# An antibody Fv against a Roseateles acyl carrier protein

The surface covered by this antibody Fv combined exposed loops with short helical stretches, mixing hydrophobic side chains with charged ones. It belonged to an acyl carrier protein from an unclassified Roseateles.

Target sequence: MTETSSTLREILAEAMGINTSGFGAHTLLLGVVPELDSMSVMEVVMALEQRFEIDLADDELDASVFVSFGSLERYLLRRLQMGNKAALA

Starting Fv: VH: EVKLVESGGGLVQPGGSRKLSCAASGFTDSGPPMAWVRQAPGKGPEWVAFINDGGNQIYYADTVTGRFTISRENAKNTLYLEMSSLRSEDTAMYYCARFSDDDETAGALDYWGQGTSVTVSS VL: DVVMTQTPLSLPVSLGDQASISCRSSQSLSEFFSTTLLHWYLQKPGQSPKLLIYKVSNRASGVPDRFSGSGSGTDFTLKISRVEAEDLGVYFCSQNVYLPFTFGGGTKLEIK

This is the structural model for those sequences.
Amino acid sequence: MTETSSTLREILAEAMGINTSGFGAHTLLLGVVPELDSMSVMEVVMALEQRFEIDLADDELDASVFVSFGSLERYLLRRLQMGNKAALA
Amino acid sequence: EVKLVESGGGLVQPGGSRKLSCAASGFTDSGPPMAWVRQAPGKGPEWVAFINDGGNQIYYADTVTGRFTISRENAKNTLYLEMSSLRSEDTAMYYCARFSDDDETAGALDYWGQGTSVTVSS
Amino acid sequence: DVVMTQTPLSLPVSLGDQASISCRSSQSLSEFFSTTLLHWYLQKPGQSPKLLIYKVSNRASGVPDRFSGSGSGTDFTLKISRVEAEDLGVYFCSQNVYLPFTFGGGTKLEIK
Repeated sequence: MTETSSTLREILAEAMGINTSGFGAHTLLLGVVPELDSMSVMEVVMALEQRFEIDLADDELDASVFVSFGSLERYLLRRLQMGNKAALA
Repeated sequence: EVKLVESGGGLVQPGGSRKLSCAASGFTDSGPPMAWVRQAPGKGPEWVAFINDGGNQIYYADTVTGRFTISRENAKNTLYLEMSSLRSEDTAMYYCARFSDDDETAGALDYWGQGTSVTVSS
Repeated sequence: DVVMTQTPLSLPVSLGDQASISCRSSQSLSEFFSTTLLHWYLQKPGQSPKLLIYKVSNRASGVPDRFSGSGSGTDFTLKISRVEAEDLGVYFCSQNVYLPFTFGGGTKLEIK
């Protein structure tokens, strides 16, 4: 979890306007970090799509994705793998 | 199997102090965030405090801020709640609980201890 | 603070009846998400609460399929299709979307 994790921290820092360099797997987000609101969630989703060149359909974004940095990171990794499998098929 | 056991409750006079402990077992390592939740007789539960694995994210309810301190000792798998300046409205059953951050039950309190009773009365 | 309001406060039933418990939040919990952090707990007499339903509609491990949850926005429902004796106790909803995280006041399921 090196380059993906670092890029995700940058995305979160920009969307929320905070320092995220210390974020790890158990860092809590939704409901705990006040700067993560409905607007910044949308900014994070758009930045994920842009920076990782993926299409994040609305039908799979549930609130549990944003409970922690770890949950968001795992979601991103799963979506990157889904894109790869679809492209190879 | 995750198991949480609270201790340290009892009868205390107003203005007094108590330190609650929660012994956790069945965790492999530091694990997910932990919480103290209290329930006054006949009432719904109330979040008192929570702390993440590193101790760098801590929350206190407004009703206890400045009087209670949550801490954890990961080497011992133990969670603490230091309570001072106790008031009658702090009378409750105090539960230790795991605040899940895994993919499935994220955001839920998926394991609760049996509770330890604190009664603040003169 | 997000206030979680449960109705009814007491729900007397006969064994085998269907039961329905309402939980309403003072503000929407699911505006931008397909599923939100609305959970249900059961506290049986003399026990601590235990997770029953997580994320609106998902049964926790070991929870029978007669329990179902539904809802969105501000209105959520817990349904028991056929009440059994082990279902008796107090049911609490909770939200974990906005700090402070809050619980409902409870609904006591009891035998008529």

All structures and binding outcomes here were computational estimates, and none was measured. Residues are numbered sequentially along each chain, without an antibody numbering scheme. Each candidate was compared with the parent, the best design up to that point.

## CDR-H1 beside target H26 and L28

With heavy-chain P32S and D102Q, predicted affinity stayed about where it was. Position 32 only grazed target H26 as either residue, while position 102 gave up a marginal contact with target R74. Heavy-chain D101 lost hydrogen bonds to both target residues without evident cost. The parent was kept.

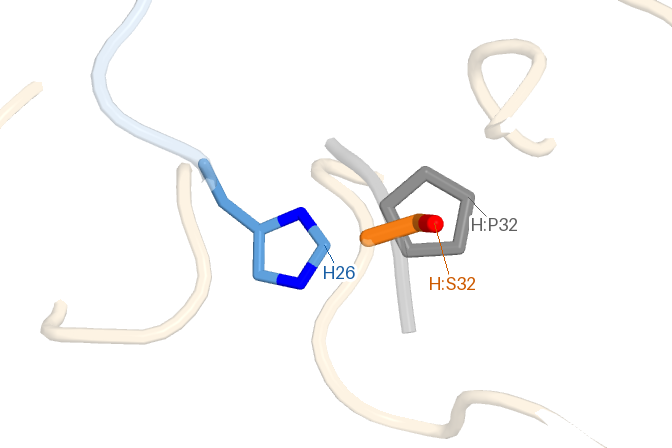
Heavy-chain P32S near target H26, with the old side chain gray, the new one orange and target residues blue. Only one of the repeated predictions is pictured each time, with dashes for its possible hydrogen bonds; some don't hold up in repeat predictions, and the text doesn't count them.

Grafting heavy-chain P33D and light-chain F32I onto the parent greatly loosened its modelled grip. The proline had rested on target L28 and the phenylalanine on target S38, but the candidate could not be placed reliably. A charge beside leucine was a plausible liability, although this pair could not separate the two changes.

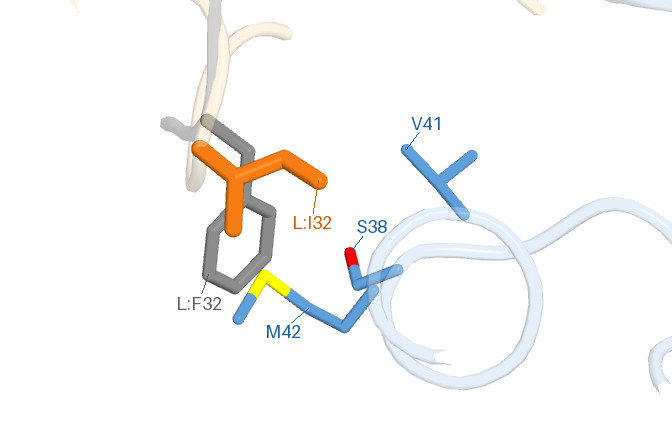
Light-chain F32I with target S38, V41 and M42.

## The light-chain loops

Light-chain L37Y was predicted to be strongly affinity-reducing. The CDR-L1 leucine had fitted against target A63, S64 and V67, whereas tyrosine yielded no trustworthy binding mode. Its larger, rigid ring probably could not be accommodated against this helix.

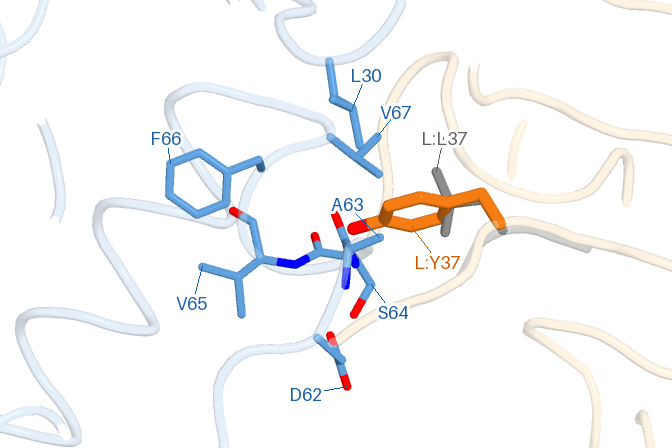
Light-chain L37Y laid onto the parent's pose, near target A63, S64 and V67.

With light-chain F101N in CDR-L3, computed affinity hardly moved. Packing against target G31 and V32 gave way to a hydrogen bond to the G31 backbone. Light-chain V97 also bonded to G31 and heavy-chain Y59 reached V32, perhaps offsetting that loss and others at heavy-chain F99 and D101. The parent stayed.

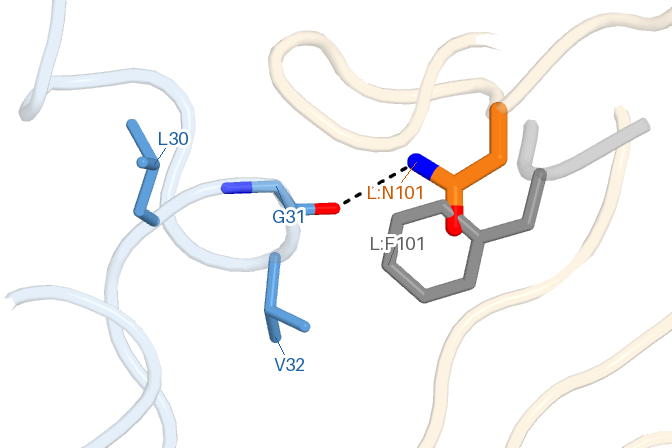
Light-chain F101N beside target L30, G31 and V32.

Adding light-chain F32I alone improved the predicted grip, and this candidate became the parent. Phenylalanine had contacted only target S38, while isoleucine also reached V41, suggesting that a branched aliphatic side chain suited this helix better. Heavy-chain P33 additionally met target H26. The result pointed to heavy-chain P33D as the likely problem in the earlier pair.

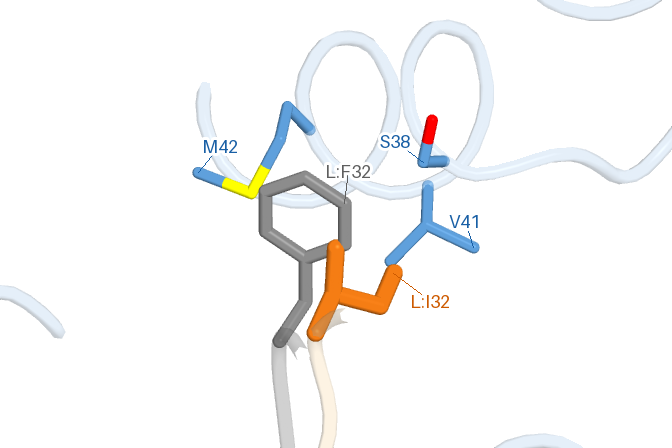
Light-chain F32I against target S38, V41 and M42.

Light-chain F33V came out affinity-neutral in the model and was not kept. The ring had spanned target L30, V41, L61, D62, A63 and F66, of which valine retained only A63 and F66. Light-chain I32 shifted from target S38 and V41 to L30, possibly compensating, but the contacts did not really explain this tolerance.

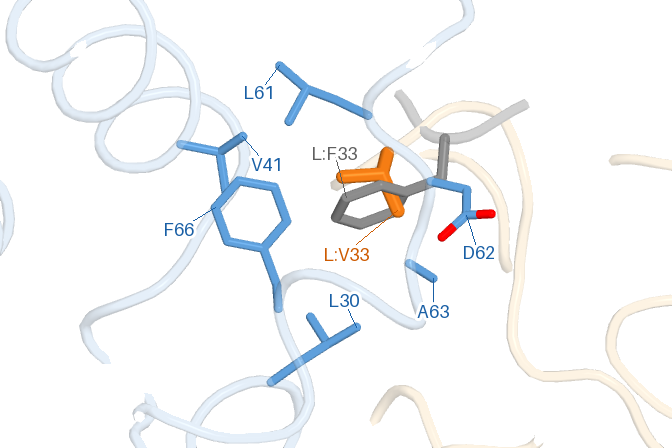
Light-chain F33V among target L30, V41, L61, D62, A63 and F66.

## CDR-H2, CDR-H3 and their neighbors

With heavy-chain D101L, predicted affinity fell. Aspartate had hydrogen-bonded to target H26 and, through backbone bonds, to S68 and R74; leucine merely leaned on H26. Heavy-chain N52 also took over from Q57 at target T27 and L28. This polar edge seemed to suit aspartate better, although D101 had shed hydrogen bonds before without penalty.

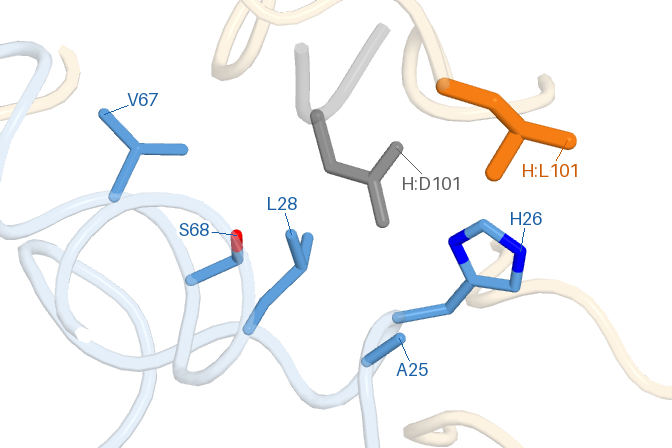
Heavy-chain D101L near target H26, L28 and S68.

Introducing heavy-chain F50N sharply weakened the computed grip. The CDR-H2 phenylalanine had covered target L28 and V32, and with asparagine no dependable complex emerged. A small amide was presumably a poor replacement for a broad nonpolar face over these hydrophobic residues.

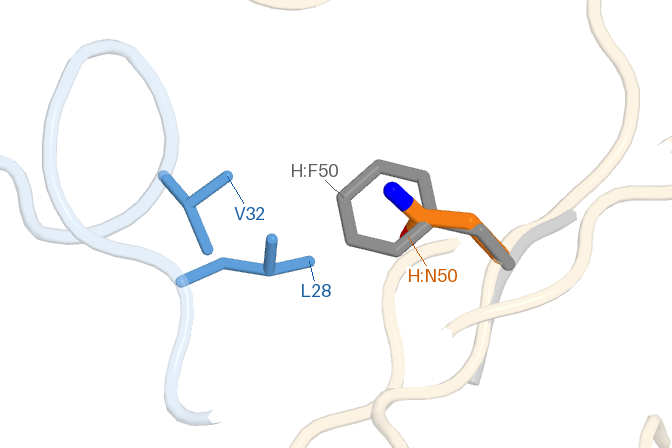
Heavy-chain F50N laid onto the parent's pose, beside target L28 and V32.

The candidate combining heavy-chain S100T and D101Y with light-chain L37I was predicted to be severely affinity-reducing. Position 100 lost its faint touch on target V67. Tyrosine lay against target H26, L28 and S68 without aspartate's hydrogen bonds, and isoleucine kept target A63 but lost S64 and V67. Heavy-chain D103 gained contacts with S64, yet the combination still suffered, and no single change could be blamed.

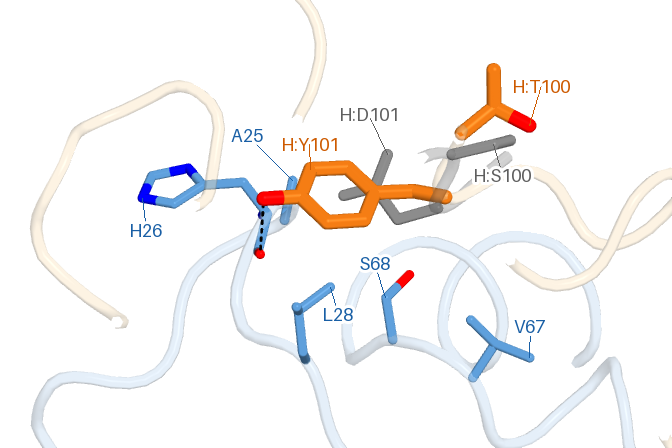
Heavy-chain D101Y and S100T near target H26, L28, V67 and S68.

With heavy-chain A106Y, modelled affinity dropped. Alanine had sat against target S64 and V67, while tyrosine contacted V67 and S68. Light-chain T35 lost its backbone bond to target A63, and heavy-chain P33 left target H26, suggesting that the bulky ring disturbed the seating of both chains.

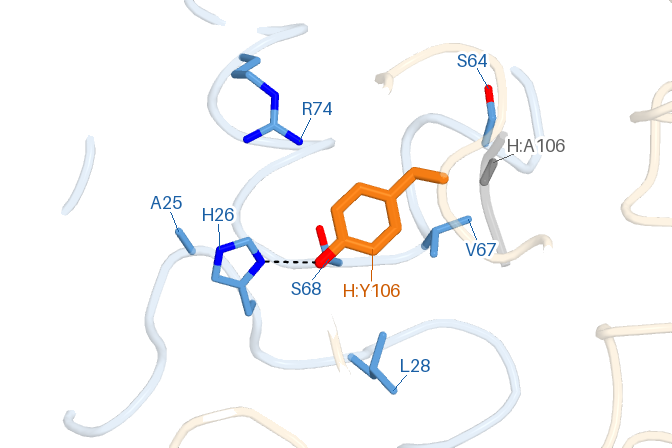
Heavy-chain A106Y near target S64, V67 and S68.

## The third CDRs and the surrounding interface

Grafting light-chain F101G onto the parent loosened its predicted grip. Phenylalanine's contacts with target G31 and V32 vanished with nothing in their place, although light-chain I32 reached target M42. Since asparagine had been tolerated, this position apparently benefited from a side chain, whether aromatic or polar. Glycine may also have made the loop too flexible.

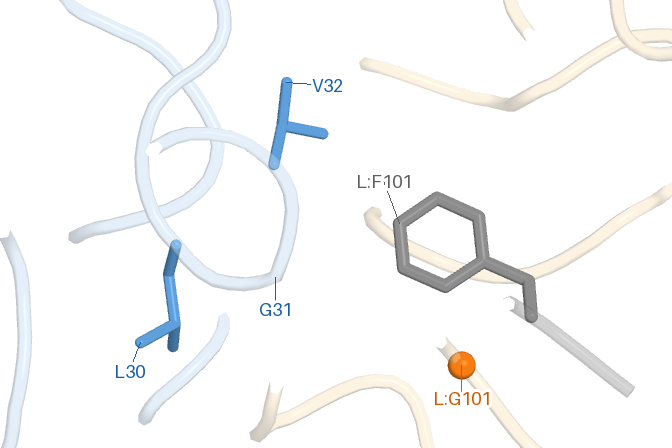
Light-chain F101G beside target L30, G31 and V32.

Heavy-chain F99I with D102N was affinity-neutral by computation, leaving the parent in place. Isoleucine preserved phenylalanine's contact with target L28, and asparagine, like aspartate, only brushed target R74. Light-chain F33 lost contact with target L61. Neither the ring at 99 nor the charge at 102 appeared essential.

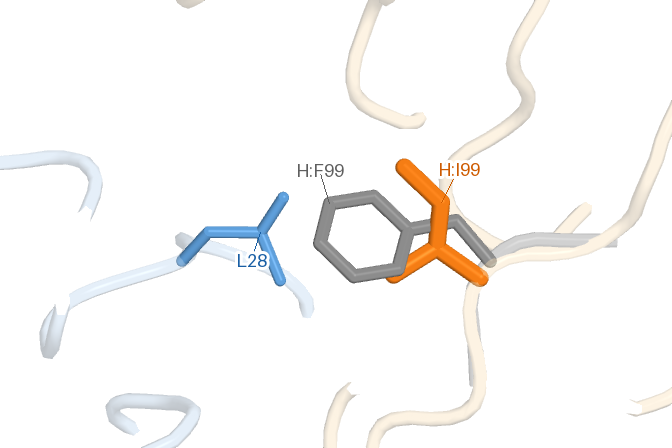
Heavy-chain F99I beside target L28.

With heavy-chain P33V and A106V and light-chain S34K, predicted affinity rose, and all three were carried forward. V33 kept the proline's contact with target L28 but not H26. V106 retained target S64 and V67 and added S71, plausibly filling space without tyrosine's bulk. Serine had touched target E60 and hydrogen-bonded to L61, whereas lysine made no consistent contact in this candidate. The gain could not be assigned to any one change.

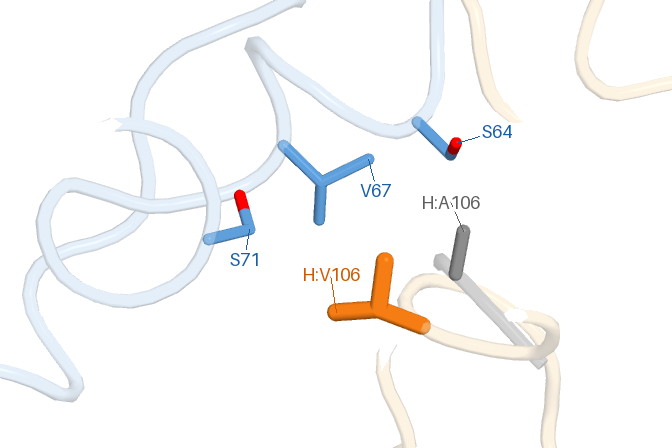
Heavy-chain A106V against target S64, V67 and S71.

Placing heavy-chain Q57L and D103S in this parent greatly reduced its modelled grip. Glutamine had contacted target T27 and L28 and hydrogen-bonded to the L28 backbone; leucine instead met target I18 and F23, suggesting a shifted pose. Serine gave up aspartate's salt bridges to target R74 and R78 and only skimmed V67. Either loss of polar anchoring could have contributed.

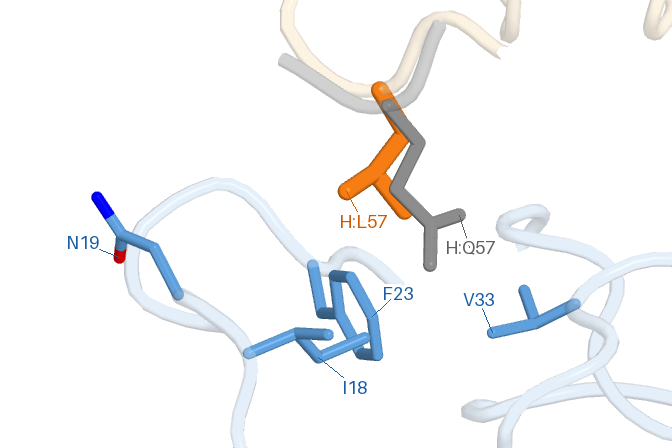
Heavy-chain Q57L near target I18 and F23, with the parent laid onto the new pose.

Heavy-chain F99L with light-chain V97M was predicted to be affinity-enhancing, and the candidate became the parent. F99 had by then only grazed target L28, but leucine packed against it. V97 had scarcely reached target L30 and G31, whereas the longer methionine settled on L30 and A63. Light-chain I32 also gained target M42 and L61, while heavy-chain D101 traded its hydrogen bond to H26 for packing. Fuller hydrophobic contact was a likely explanation, though neither change was tested alone.

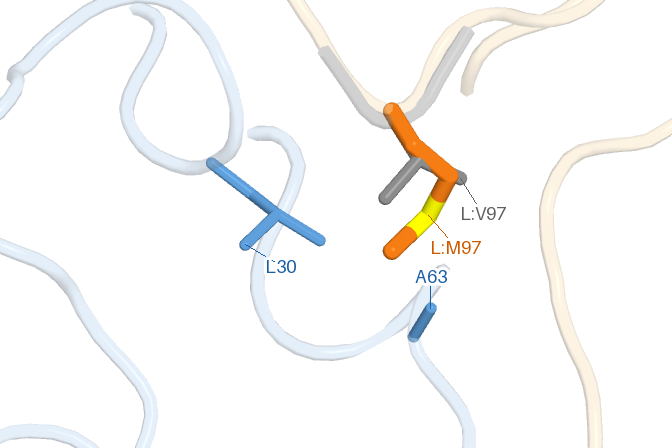
Light-chain V97M against target L30 and A63.

With light-chain L37V and Y98L, computed affinity declined. Position 98 stayed marginal to target G31, while valine at 37 kept target A63 and lost S64 and V67, as isoleucine had. Light-chain I32 and T35 lost contacts too. The pattern suggested that leucine's shape mattered, although Y98L could have played a part.

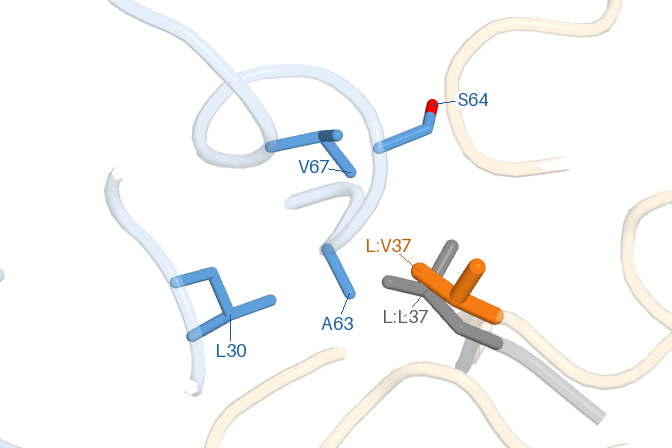
Light-chain L37V near target L30, A63, S64 and V67.

Grafting heavy-chain Q57L alone onto the parent loosened its predicted grip. Leucine still touched target L28 but lost glutamine's contact with T27 and its hydrogen bond to the L28 backbone. Light-chain I32 and K34 also lost contacts with target L61. The amide therefore seemed useful in its own right, and the larger earlier drop may have involved D103S as well.

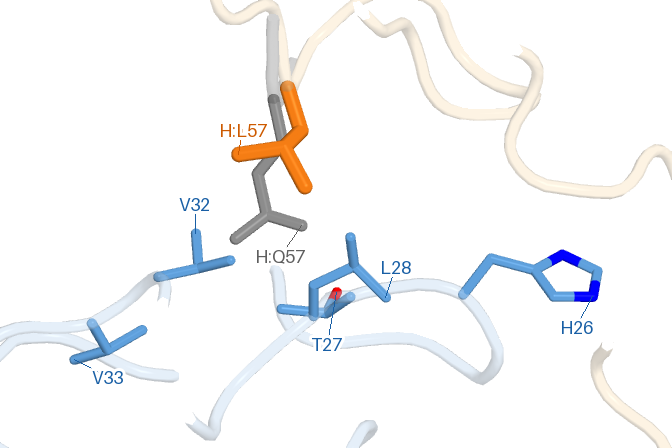
Heavy-chain Q57L near target H26, T27 and L28.

## The assembled interface

The best design carried heavy-chain P33V, F99L and A106V with light-chain F32I, S34K and V97M. It was predicted to bind far better than the starting Fv, with a confidently modelled interface. In this model, light-chain K34 formed a salt bridge with target E60.

Final Fv: VH: EVKLVESGGGLVQPGGSRKLSCAASGFTDSGPVMAWVRQAPGKGPEWVAFINDGGNQIYYADTVTGRFTISRENAKNTLYLEMSSLRSEDTAMYYCARLSDDDETVGALDYWGQGTSVTVSS VL: DVVMTQTPLSLPVSLGDQASISCRSSQSLSEIFKTTLLHWYLQKPGQSPKLLIYKVSNRASGVPDRFSGSGSGTDFTLKISRVEAEDLGVYFCSQNMYLPFTFGGGTKLEIK

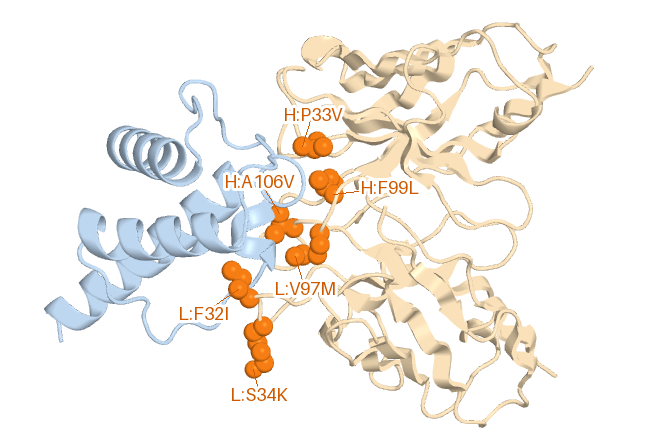
The final complex, with the target pale blue, the binder pale orange and changed side chains as orange spheres.

The predictions favored nonpolar cover for target L28, supplied by heavy-chain F50, V33 and L99, with heavy-chain Q57 bonding to its backbone. The patch around target L30, V41, M42 and A63 suited aliphatic side chains at light-chain 32 and 97. Light-chain F33 contacted it broadly, though valine was tolerated. Around target S64 and V67, size and shape appeared decisive, favoring leucine at light-chain 37 and a compact residue such as valine at heavy-chain 106.

At the charged edges, the favored design paired heavy-chain D101 and D103 with target R74, D103 also with R78, and light-chain K34 and K55 with target E60 and D62. The predictions argued against tyrosine at light-chain 37 or heavy-chain 106, glycine at light-chain 101, asparagine at heavy-chain 50 and probably aspartate at heavy-chain 33. They also disfavored leucine at heavy-chain 57 and 101, where hydrogen-bonding side chains appeared to serve this target better.